Researcher: The site centres on a strand glutamine of the target, a GFA family protein from Pseudomonadota, and the binder is a nanobody. Both chains are numbered sequentially, without an antibody scheme.

The target is MVMSEQESRIWYGSCHCGQVKFTVITVLDKVVQCNCSICSKKGVLHHRVKPEQFQLLQGQEALQLYQFDTKEAKHWFCRHCGIHPFSNPRAAPDMISINVCCLDDFELDMVKPEVIPFDGRNWEAAVAKLNQQLNF

The starting nanobody is QVQLQESGGGLVQPGGSLRLSCAASGSISSLNLVGWYRQAPGKQRELVAAIFRLGFLEYADSVKGRFTISRDNAKNTVYLQMNSLKPEDTAVYYCTASRPGELGFYWGQGTQVTVSS

Predicted structure:
């Protein structure tokens, strides 16, 4: 079967209060569901992109950084509404991990991305497989 | 590290046109965003038009069909052609740039556009 060619599109994202706004230019084909302590509490589905695919449009002043433990991952949240719209993941600190639920037009049953489980509680054992699955 | 200098602002009657120019100190082809934001008195700065690195364009709804953004990579210059101007377009217009991997923006000094009815 010949697969259809898919093209990148622009996605618009925001926090809940609207002070943080951004764009992501991507083919939203894969999301990662991590079971680590912070991702479990966020309830997040991640989509990883390169820096040139991500652009903050407003709200730099509303963003606040949270780090813990090894302080390798950077968790960005809106200090006004508490939403975590994106992060720099520990597995790829020069990349951006998008909370796809913050994308304004995202509906899981319409987009139907491949959901890749990641055992973040056993990070060292799992990270090489994750990077291979994401082709980064 | 990116220095931006705007020109072309001024006073114009409703229905008139202006063309804004922005000269950048370095290559604009490698920037994540080049574009224009504006700020009217008493309002927050808002996006007017932008060119993203991968060629996508964005316009505020209020300017679609009237404004056109373009660039000349050889001259490191970004343009905003503003047609059918309205009093609501009165603002300081800022040339803006962003680099990949940075959350912050580089801003020009701004140029005043006044549309007087």
């Amino acid at each position: 079967m010949v697969m259809s060619e898919q093209e990148s599109r622009i996605w618009y994202g925001s926090c809940h209060c609207g002070q943080v706004k951004f764009t992501v230019i991507t083919v939203l084909d894969k999301v990662v569901q991590c079971n680590c302590s912070i991702c479990s509490k966020k309830g997040v589905l991640h989509h990883r992109v390169k820096p040139e695919q991500f652009q903050l449009l407003q709200g730099q002043e509303a963003l606040q950084l949270y780090q813990f433990d090894t302080k390798e991952a950077k968790h960005w949240f809106c200090r006004h509404c508490g939403i975590h719209p994106f992060s720099n993941p520990r597995a790829a600190p020069d990349m951006i991990s998008i909370n796809v639920c913050c994308l304004d037009d995202f509906e899981l049953d319409m987009v139907k991305p491949e959901v890749i489980p990641f055992d973040g509680r056993n990070w060292e054992a799992a990270v090489a497989k994750l990077n291979q699955q994401l082709n980064f | 590290q990116v220095q931006l200098q705007e020109s072309g602002g001024g006073l114009v009657q409703p229905g008139g046109s202006l063309r804004l120019s922005c000269a950048a100190s370095g290559s604009i082809s490698s920037l994540n965003l080049v574009g224009w934001y504006r700020q009217a008195p008493g309002k927050q700065r808002e996006l007017v038009a932008a060119i993203f690195r991968l060629g996508f364009l964005e316009y505020a709804d209020s300017v679609k069909g009237r404004f056109t953004i373009s660039r000349d990579n050889a001259k490191n210059t970004v343009y905003l052609q503003m047609n059918s101007l309205k009093p609501e377009d009165t603002a300081v217009y800022y040339c803006t740039a962003s680099r990949p991997g940075e959350l912050g923006f580089y801003w020009g000094q701004g140029t005043q556009v006044t549309v007087s009815s």

How does it meet that glutamine?

Modeller: Target Gln55 hydrogen-bonds with binder Asn32 and Ser98 and lies against binder Leu33 and Phe52. CDR2 covers the target's Ile10, Tyr12, Thr23 and Ile25, while CDR3 reaches its Pro51, Leu56, Leu57 and Trp76. All structures and outcomes here come from computation and have no experimental test behind them.

Researcher: What does Ser98Asn do in CDR3, where the serine hydrogen-bonds to target Gln55?

Modeller: The modelled interaction gets weaker, so the starting design remains the incumbent. Asparagine keeps the hydrogen bond and also presses against Gln55. Its extra bulk may be unwelcome so close to the target.

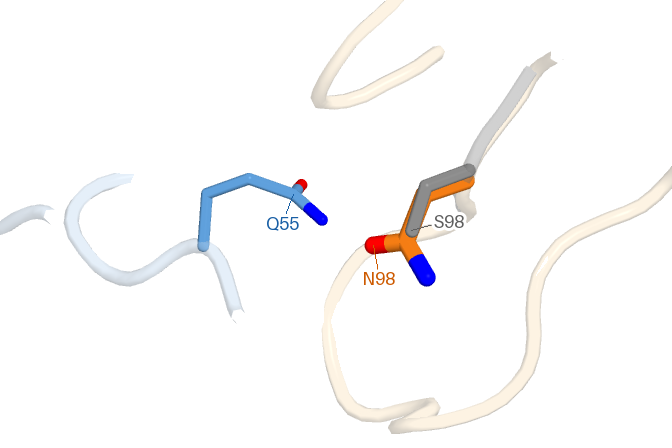
Ser98Asn beside target Gln55, with the old side chain in gray, the new one in orange and the target in blue. Each close-up shows one of several predicted models, with close polar atoms joined by dashes; some don't hold up in repeat predictions, and the text doesn't count them.

Researcher: In CDR2, Glu58 rests on target Tyr12 and hydrogen-bonds to it. How does Glu58Asp fare?

Modeller: Computed binding goes up, and this candidate becomes the incumbent. Aspartate makes the same contacts with Tyr12. Being one methylene shorter, it may hold that bond with less flexibility to lose, though the contacts alone show no difference.

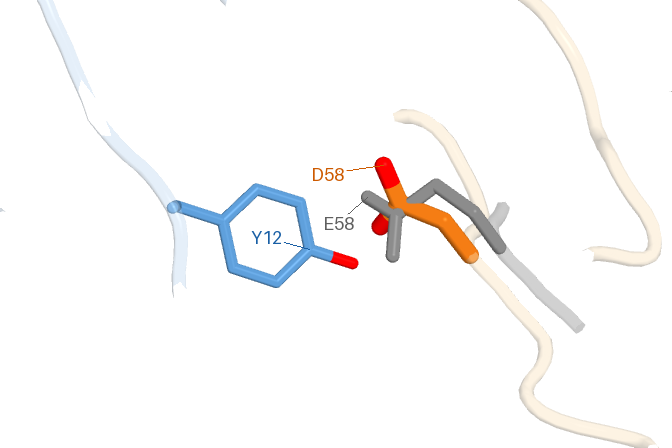
Glu58Asp with target Tyr12.

Researcher: Gly101 in CDR3 only grazes target Pro51. What about Gly101Tyr?

Modeller: It is predicted to be severely damaging and is dropped. No reliable bound arrangement emerges. The ring may lack room, or the loop may need a backbone shape that glycine adopts easily.

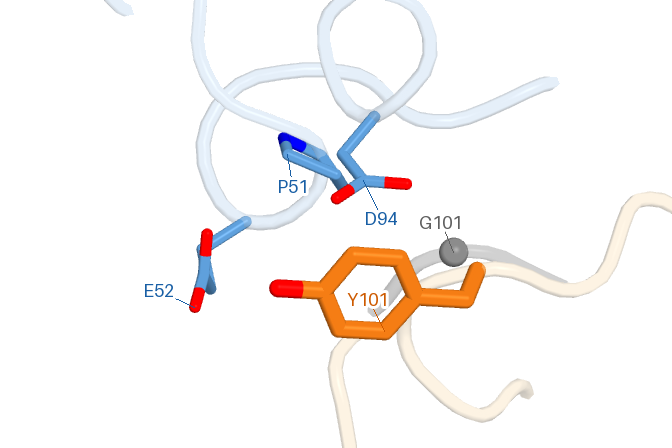
Gly101Tyr near target Pro51, Glu52 and Asp94.

Researcher: Take Asn32Leu with Gly101Leu. Asn32, in CDR1, touches target Glu52 and hydrogen-bonds to the backbone of target Pro51 and Phe54, while Gly101 brushes Pro51.

Modeller: The pair is far inferior to the incumbent by the score, and the complex cannot be placed with confidence. Leucine cannot make the asparagine's side-chain hydrogen bonds, and the glycine is lost again. Either could be responsible.

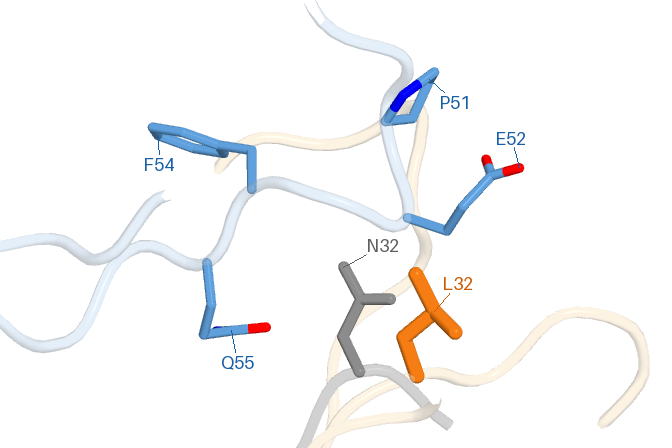
Asn32Leu among target Pro51, Glu52, Phe54 and Gln55.

Researcher: What about Phe52Tyr with Arg99Tyr? Phe52 in CDR2 lies on target Ile10, Thr23, Gln55 and Leu57, and Arg99 in CDR3 has no lasting target contact.

Modeller: Together they are expected to enhance affinity, and both carry forward. Tyr52 hydrogen-bonds to target Thr23 and trades Leu57 for Ile25, while Tyr99 stays clear of the target. Binder Asn32 bonds to Gln55 instead of the Pro51 backbone, binder Leu54 gains target Ile25 and Gln53, and binder Pro100 leaves target Glu52. A hydroxyl meeting a threonine is a plausible explanation, but neither replacement is isolated.

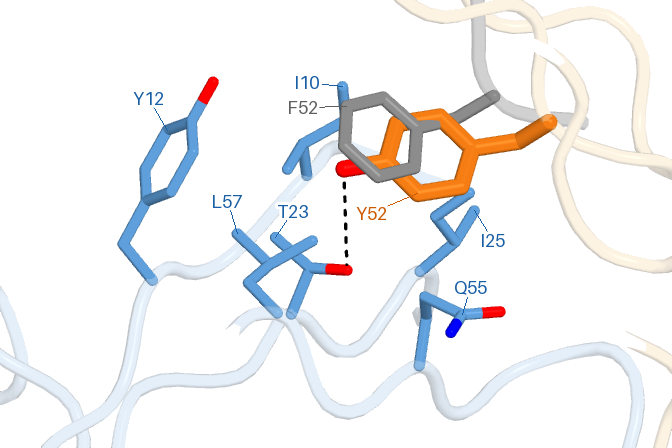
Phe52Tyr with target Ile10, Thr23, Ile25, Gln55 and Leu57.

Researcher: In CDR3, Leu103 sits against target Leu56, Gln60 and Trp76, and Gly104 skims Gln60. How do Leu103Ile and Gly104Leu do together?

Modeller: Computed binding goes down, so neither is kept. Ile103 retains Leu56 and Trp76 but loses Gln60, which Leu104 now contacts. Branching nearer the backbone at 103 or losing the flexible glycine could each disturb the loop.

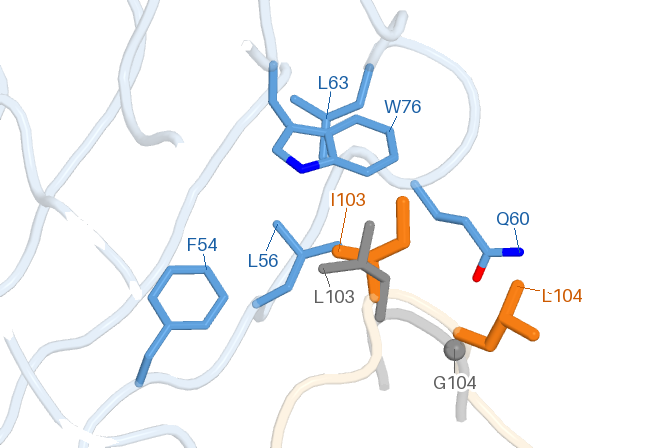
Leu103Ile and Gly104Leu near target Leu56, Gln60 and Trp76.

Researcher: And Ser98Tyr, at the serine that bonds to target Gln55?

Modeller: The modelled interaction gets much weaker, and the incumbent stands. The prediction settles on no convincing complex. As with asparagine, size is the likely problem, and a ring needs far more space.

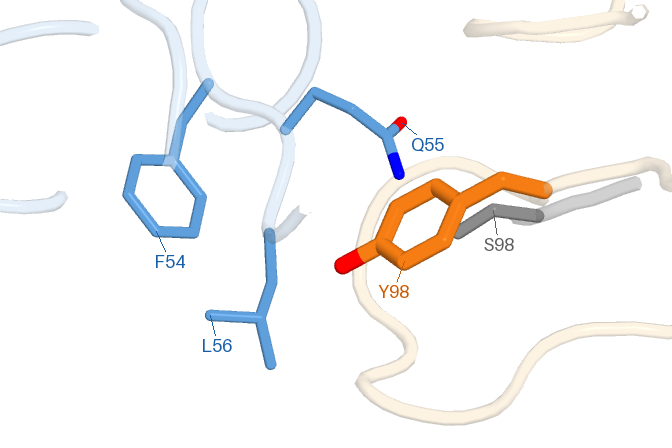
Ser98Tyr beside target Phe54, Gln55 and Leu56.

Researcher: Tyr52 covers target Ile10, Thr23, Ile25 and Gln55, with its hydrogen bond to Thr23. What happens with Tyr52Val?

Modeller: That is expected to reduce affinity, so tyrosine stays. Valine reaches only Gln55. Binder Asp58 also loses its bond to target Tyr12, and binder Leu54 and Phe56 lose target Gln53 and Arg9, respectively, although CDR3 picks up target Glu52 and Phe54. The ring probably both fills this surface and supports its CDR2 neighbours.

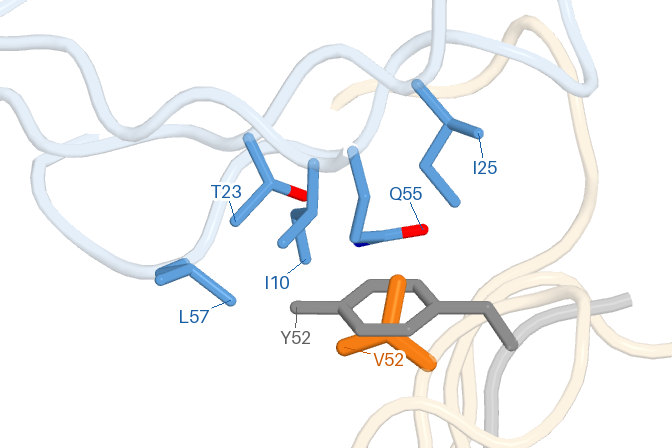
Tyr52Val with target Ile10, Thr23, Ile25 and Gln55.

Researcher: Phe105 in CDR3 leans on target Leu56 and Leu57. What does Phe105Tyr give?

Modeller: A candidate inferior by the score, which is set aside. Tyrosine hydrogen-bonds to target Gln55 and the Leu56 backbone and still touches Leu56, but it leaves Leu57. The new bonds may not repay the cost of stripping water from the hydroxyl and losing that nonpolar contact.

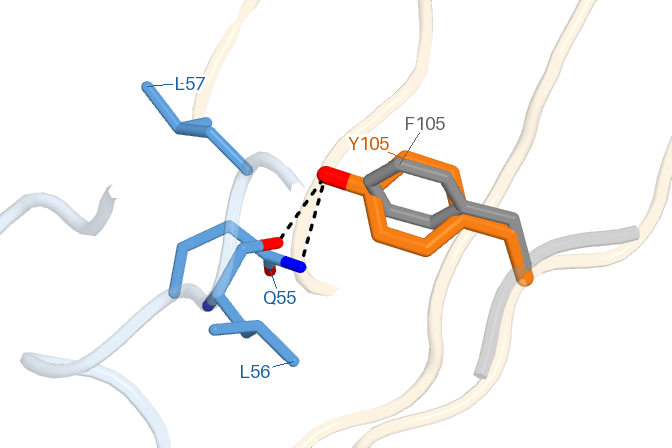
Phe105Tyr with target Gln55, Leu56 and Leu57.

Researcher: How about Ser98Ala, which removes the hydroxyl that bonds to target Gln55?

Modeller: Computed binding is essentially unchanged, and the incumbent keeps serine. Alanine hardly touches Gln55, so the bond seems to contribute little. Alongside asparagine and tyrosine, this suggests that smallness matters most here.

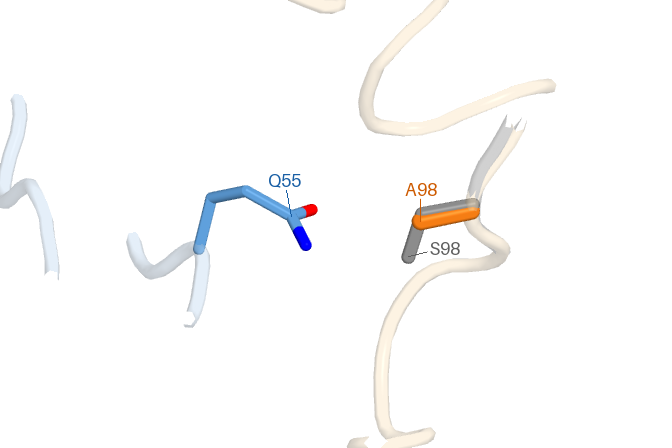
Ser98Ala beside target Gln55.

Researcher: What comes of Phe105Leu, at the ring resting on target Leu56 and Leu57?

Modeller: It is predicted to be advantageous and joins the incumbent. Leucine itself only brushes target Gln55, Leu56 and Leu57. However, binder framework Leu47 now meets target Leu57, and binder Asp58 meets target Ile10. The smaller side chain may let the nanobody settle closer.

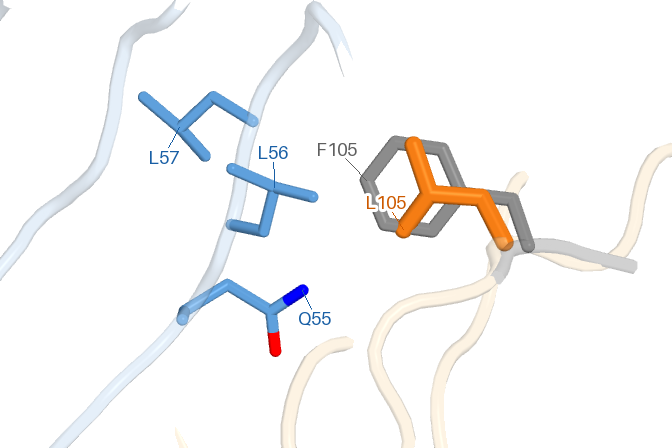
Phe105Leu with target Gln55, Leu56 and Leu57.

Researcher: Consider Phe56Ser with Asp58Trp in CDR2. Phe56 spans target Ser8, Arg9, Ile10 and Ile25, while Asp58 touches Ile10 and Tyr12 and bonds to the latter.

Modeller: Computed binding falls sharply, and both are discarded. Ser56 keeps only Ile10, and binder Leu54 loses target Ile25. Trp58 preserves the aspartate's contacts, including a hydrogen bond. Losing the ring at 56 looks the likelier cause, but the tryptophan's bulk and missing charge could contribute.

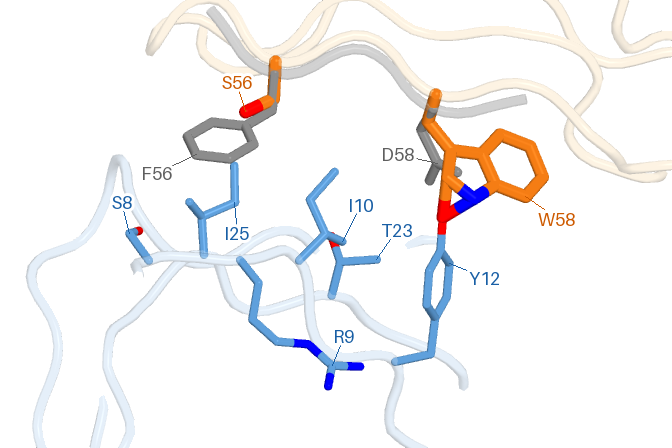
Phe56Ser and Asp58Trp with target Ser8, Arg9, Ile10, Tyr12 and Ile25.

Researcher: Tyr52Phe with Asp58Glu restores the starting residues at the positions that bond to target Thr23 and Tyr12. How does that compare?

Modeller: The modelled interaction gets weaker, so the incumbent holds. Phe52 keeps the ring's packing and regains target Leu57 but cannot bond to Thr23. Glu58 matches the aspartate's contacts, and binder Pro100 regains target Glu52. Glutamate is already the less favored residue at 58, so this does not establish what the Tyr52 hydroxyl is worth.

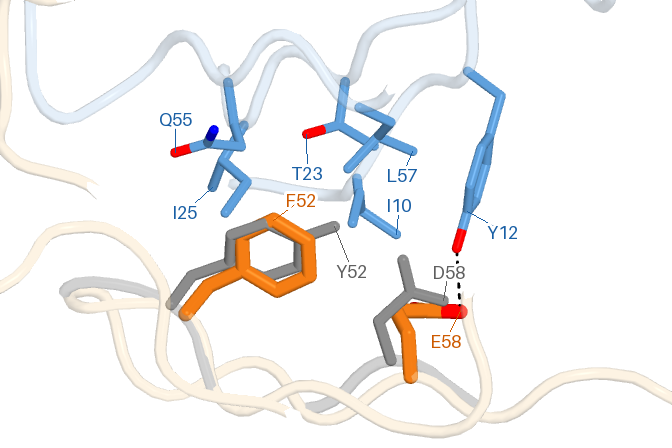
Tyr52Phe and Asp58Glu with target Ile10, Tyr12, Thr23, Ile25 and Leu57.

Researcher: What about Leu103Tyr with Leu105Trp? Leu103 now contacts target Leu56, Gln60, Trp76 and Phe86, and Leu105 lightly touches target Gln55, Leu56 and Leu57.

Modeller: They are expected to reduce affinity greatly, and both leucines stay. Tyr103 adds target Phe54 to the old contacts and Trp105 lies on Leu56 and Leu57, but binder Leu47 loses target Leu57. The large rings may prop the framework away, though the blame cannot be divided between them.

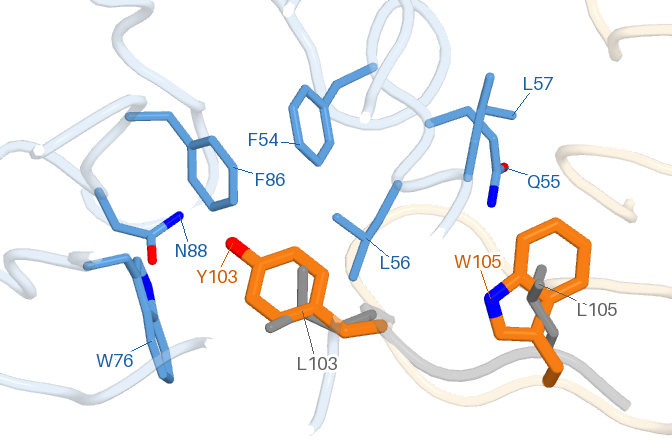
Leu103Tyr and Leu105Trp with target Phe54, Leu56, Leu57, Trp76 and Phe86.

Researcher: And Leu105Val, at that same light contact with target Gln55, Leu56 and Leu57?

Modeller: By the score it is inferior, and leucine is retained. Valine just grazes Gln55 and Leu56, and both it and binder Leu47 are out of touch with target Leu57. Shrinking evidently helps only so far, and leucine's length and shape may fit the gap best.

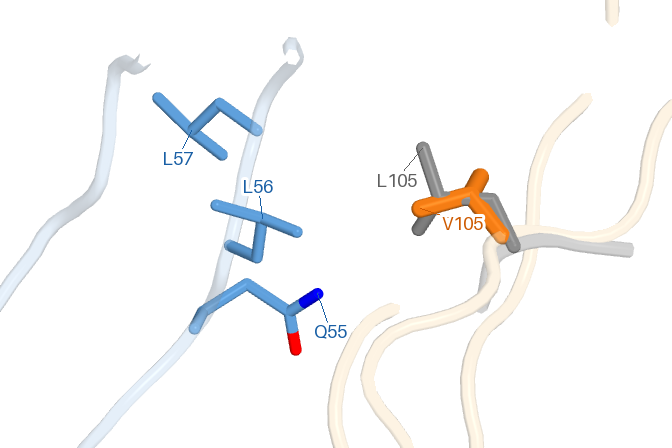
Leu105Val with target Gln55, Leu56 and Leu57.

Researcher: Phe56 lies across target Ser8, Arg9, Ile10 and Ile25. What does Phe56Tyr change?

Modeller: It is predicted to be neutral, and phenylalanine remains. Tyrosine gains a hydrogen bond to the Ser8 backbone and still covers Ser8, Ile10 and Ile25, but loses Arg9. Those changes may cancel, with the shared ring doing most of the work.

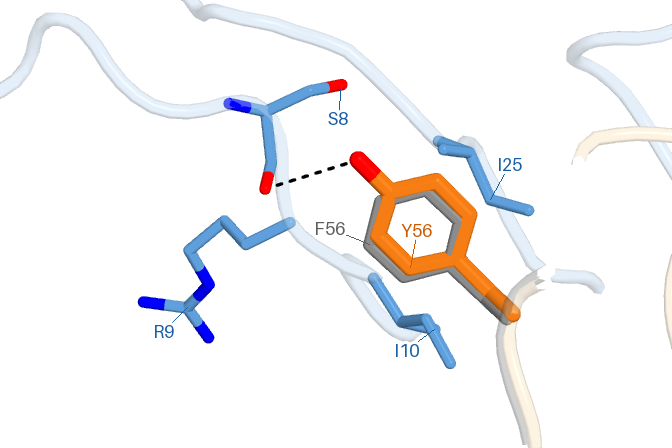
Phe56Tyr with target Ser8, Arg9, Ile10 and Ile25.

Researcher: With Leu105 now in place, how does Ser98Tyr fare? The serine still bonds to target Gln55.

Modeller: Computed binding again drops steeply, and the candidate is rejected. There is still no trustworthy bound structure, so the smaller residue at 105 apparently frees no useful room for a ring here.

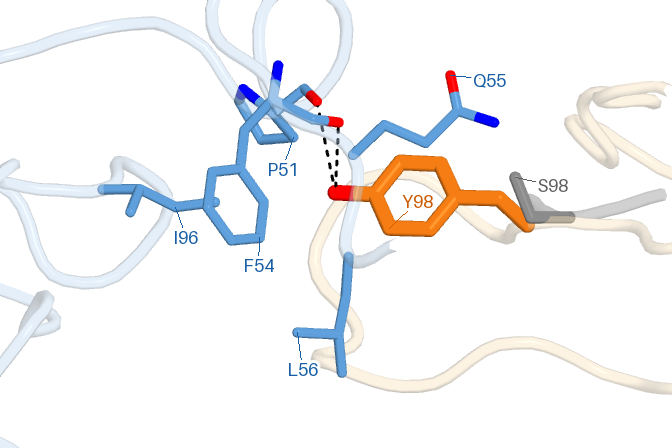
Ser98Tyr near target Pro51, Phe54, Gln55, Leu56 and Ile96.

Researcher: The binder's own Leu57, in CDR2, has only a glancing contact with target Ile10. What about Leu57Lys?

Modeller: It is predicted to be tolerated without a gain, so the incumbent is unchanged. Lysine is just as peripheral to Ile10, and its charge can probably stay in water.

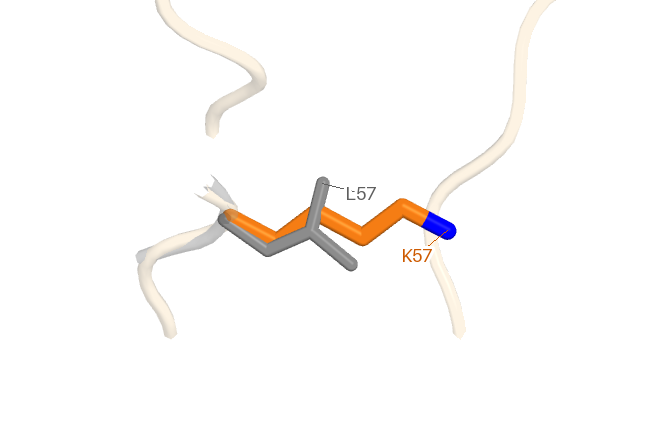
Leu57Lys in the binder, with no target residue close enough to be drawn.

Researcher: Which design comes out best overall?

Modeller: The one carrying Phe52Tyr, Glu58Asp, Arg99Tyr and Phe105Leu. It is far superior to the start by the score, and its interface is predicted with confidence.

Its sequence is QVQLQESGGGLVQPGGSLRLSCAASGSISSLNLVGWYRQAPGKQRELVAAIYRLGFLDYADSVKGRFTISRDNAKNTVYLQMNSLKPEDTAVYYCTASYPGELGLYWGQGTQVTVSS

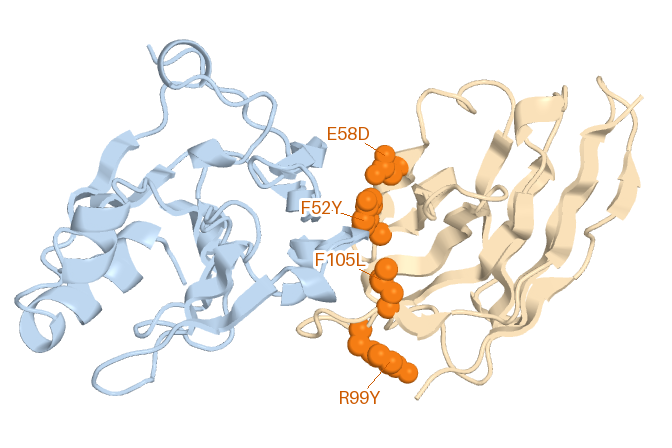
The whole final complex, with the target in pale blue, the binder in pale orange and the side chains that differ from the start as orange spheres.

Researcher: So what does this target want from a binder?

Modeller: The predictions favor aromatic rings at binder positions 52 and 56, covering target Ile10 and Ile25. Tyrosine at 52 also bonds to target Thr23, while phenylalanine and tyrosine do equally well at 56. At 58, aspartate is preferred to glutamate against target Tyr12. Binder 57 accepts leucine or lysine, and the role of Tyr99 is unresolved.

Around target Gln55, they favor a small residue at binder 98, either serine or alanine. Binder Asn32 and Tyr37 bond to the target backbone at Phe54 and Leu57, though neither is varied alone. Leucine suits binder 105, apparently letting the framework reach target Leu57. Leucine also remains the choice at 103, against target Leu56, Trp76 and Phe86, although its alternatives appear only in pairs.

The predictions argue against bulk at binder 98 or 101, stripping the CDR2 rings, and either rings or valine at 105. An added hydrogen bond is not enough to justify a replacement here, where fit appears to count for more.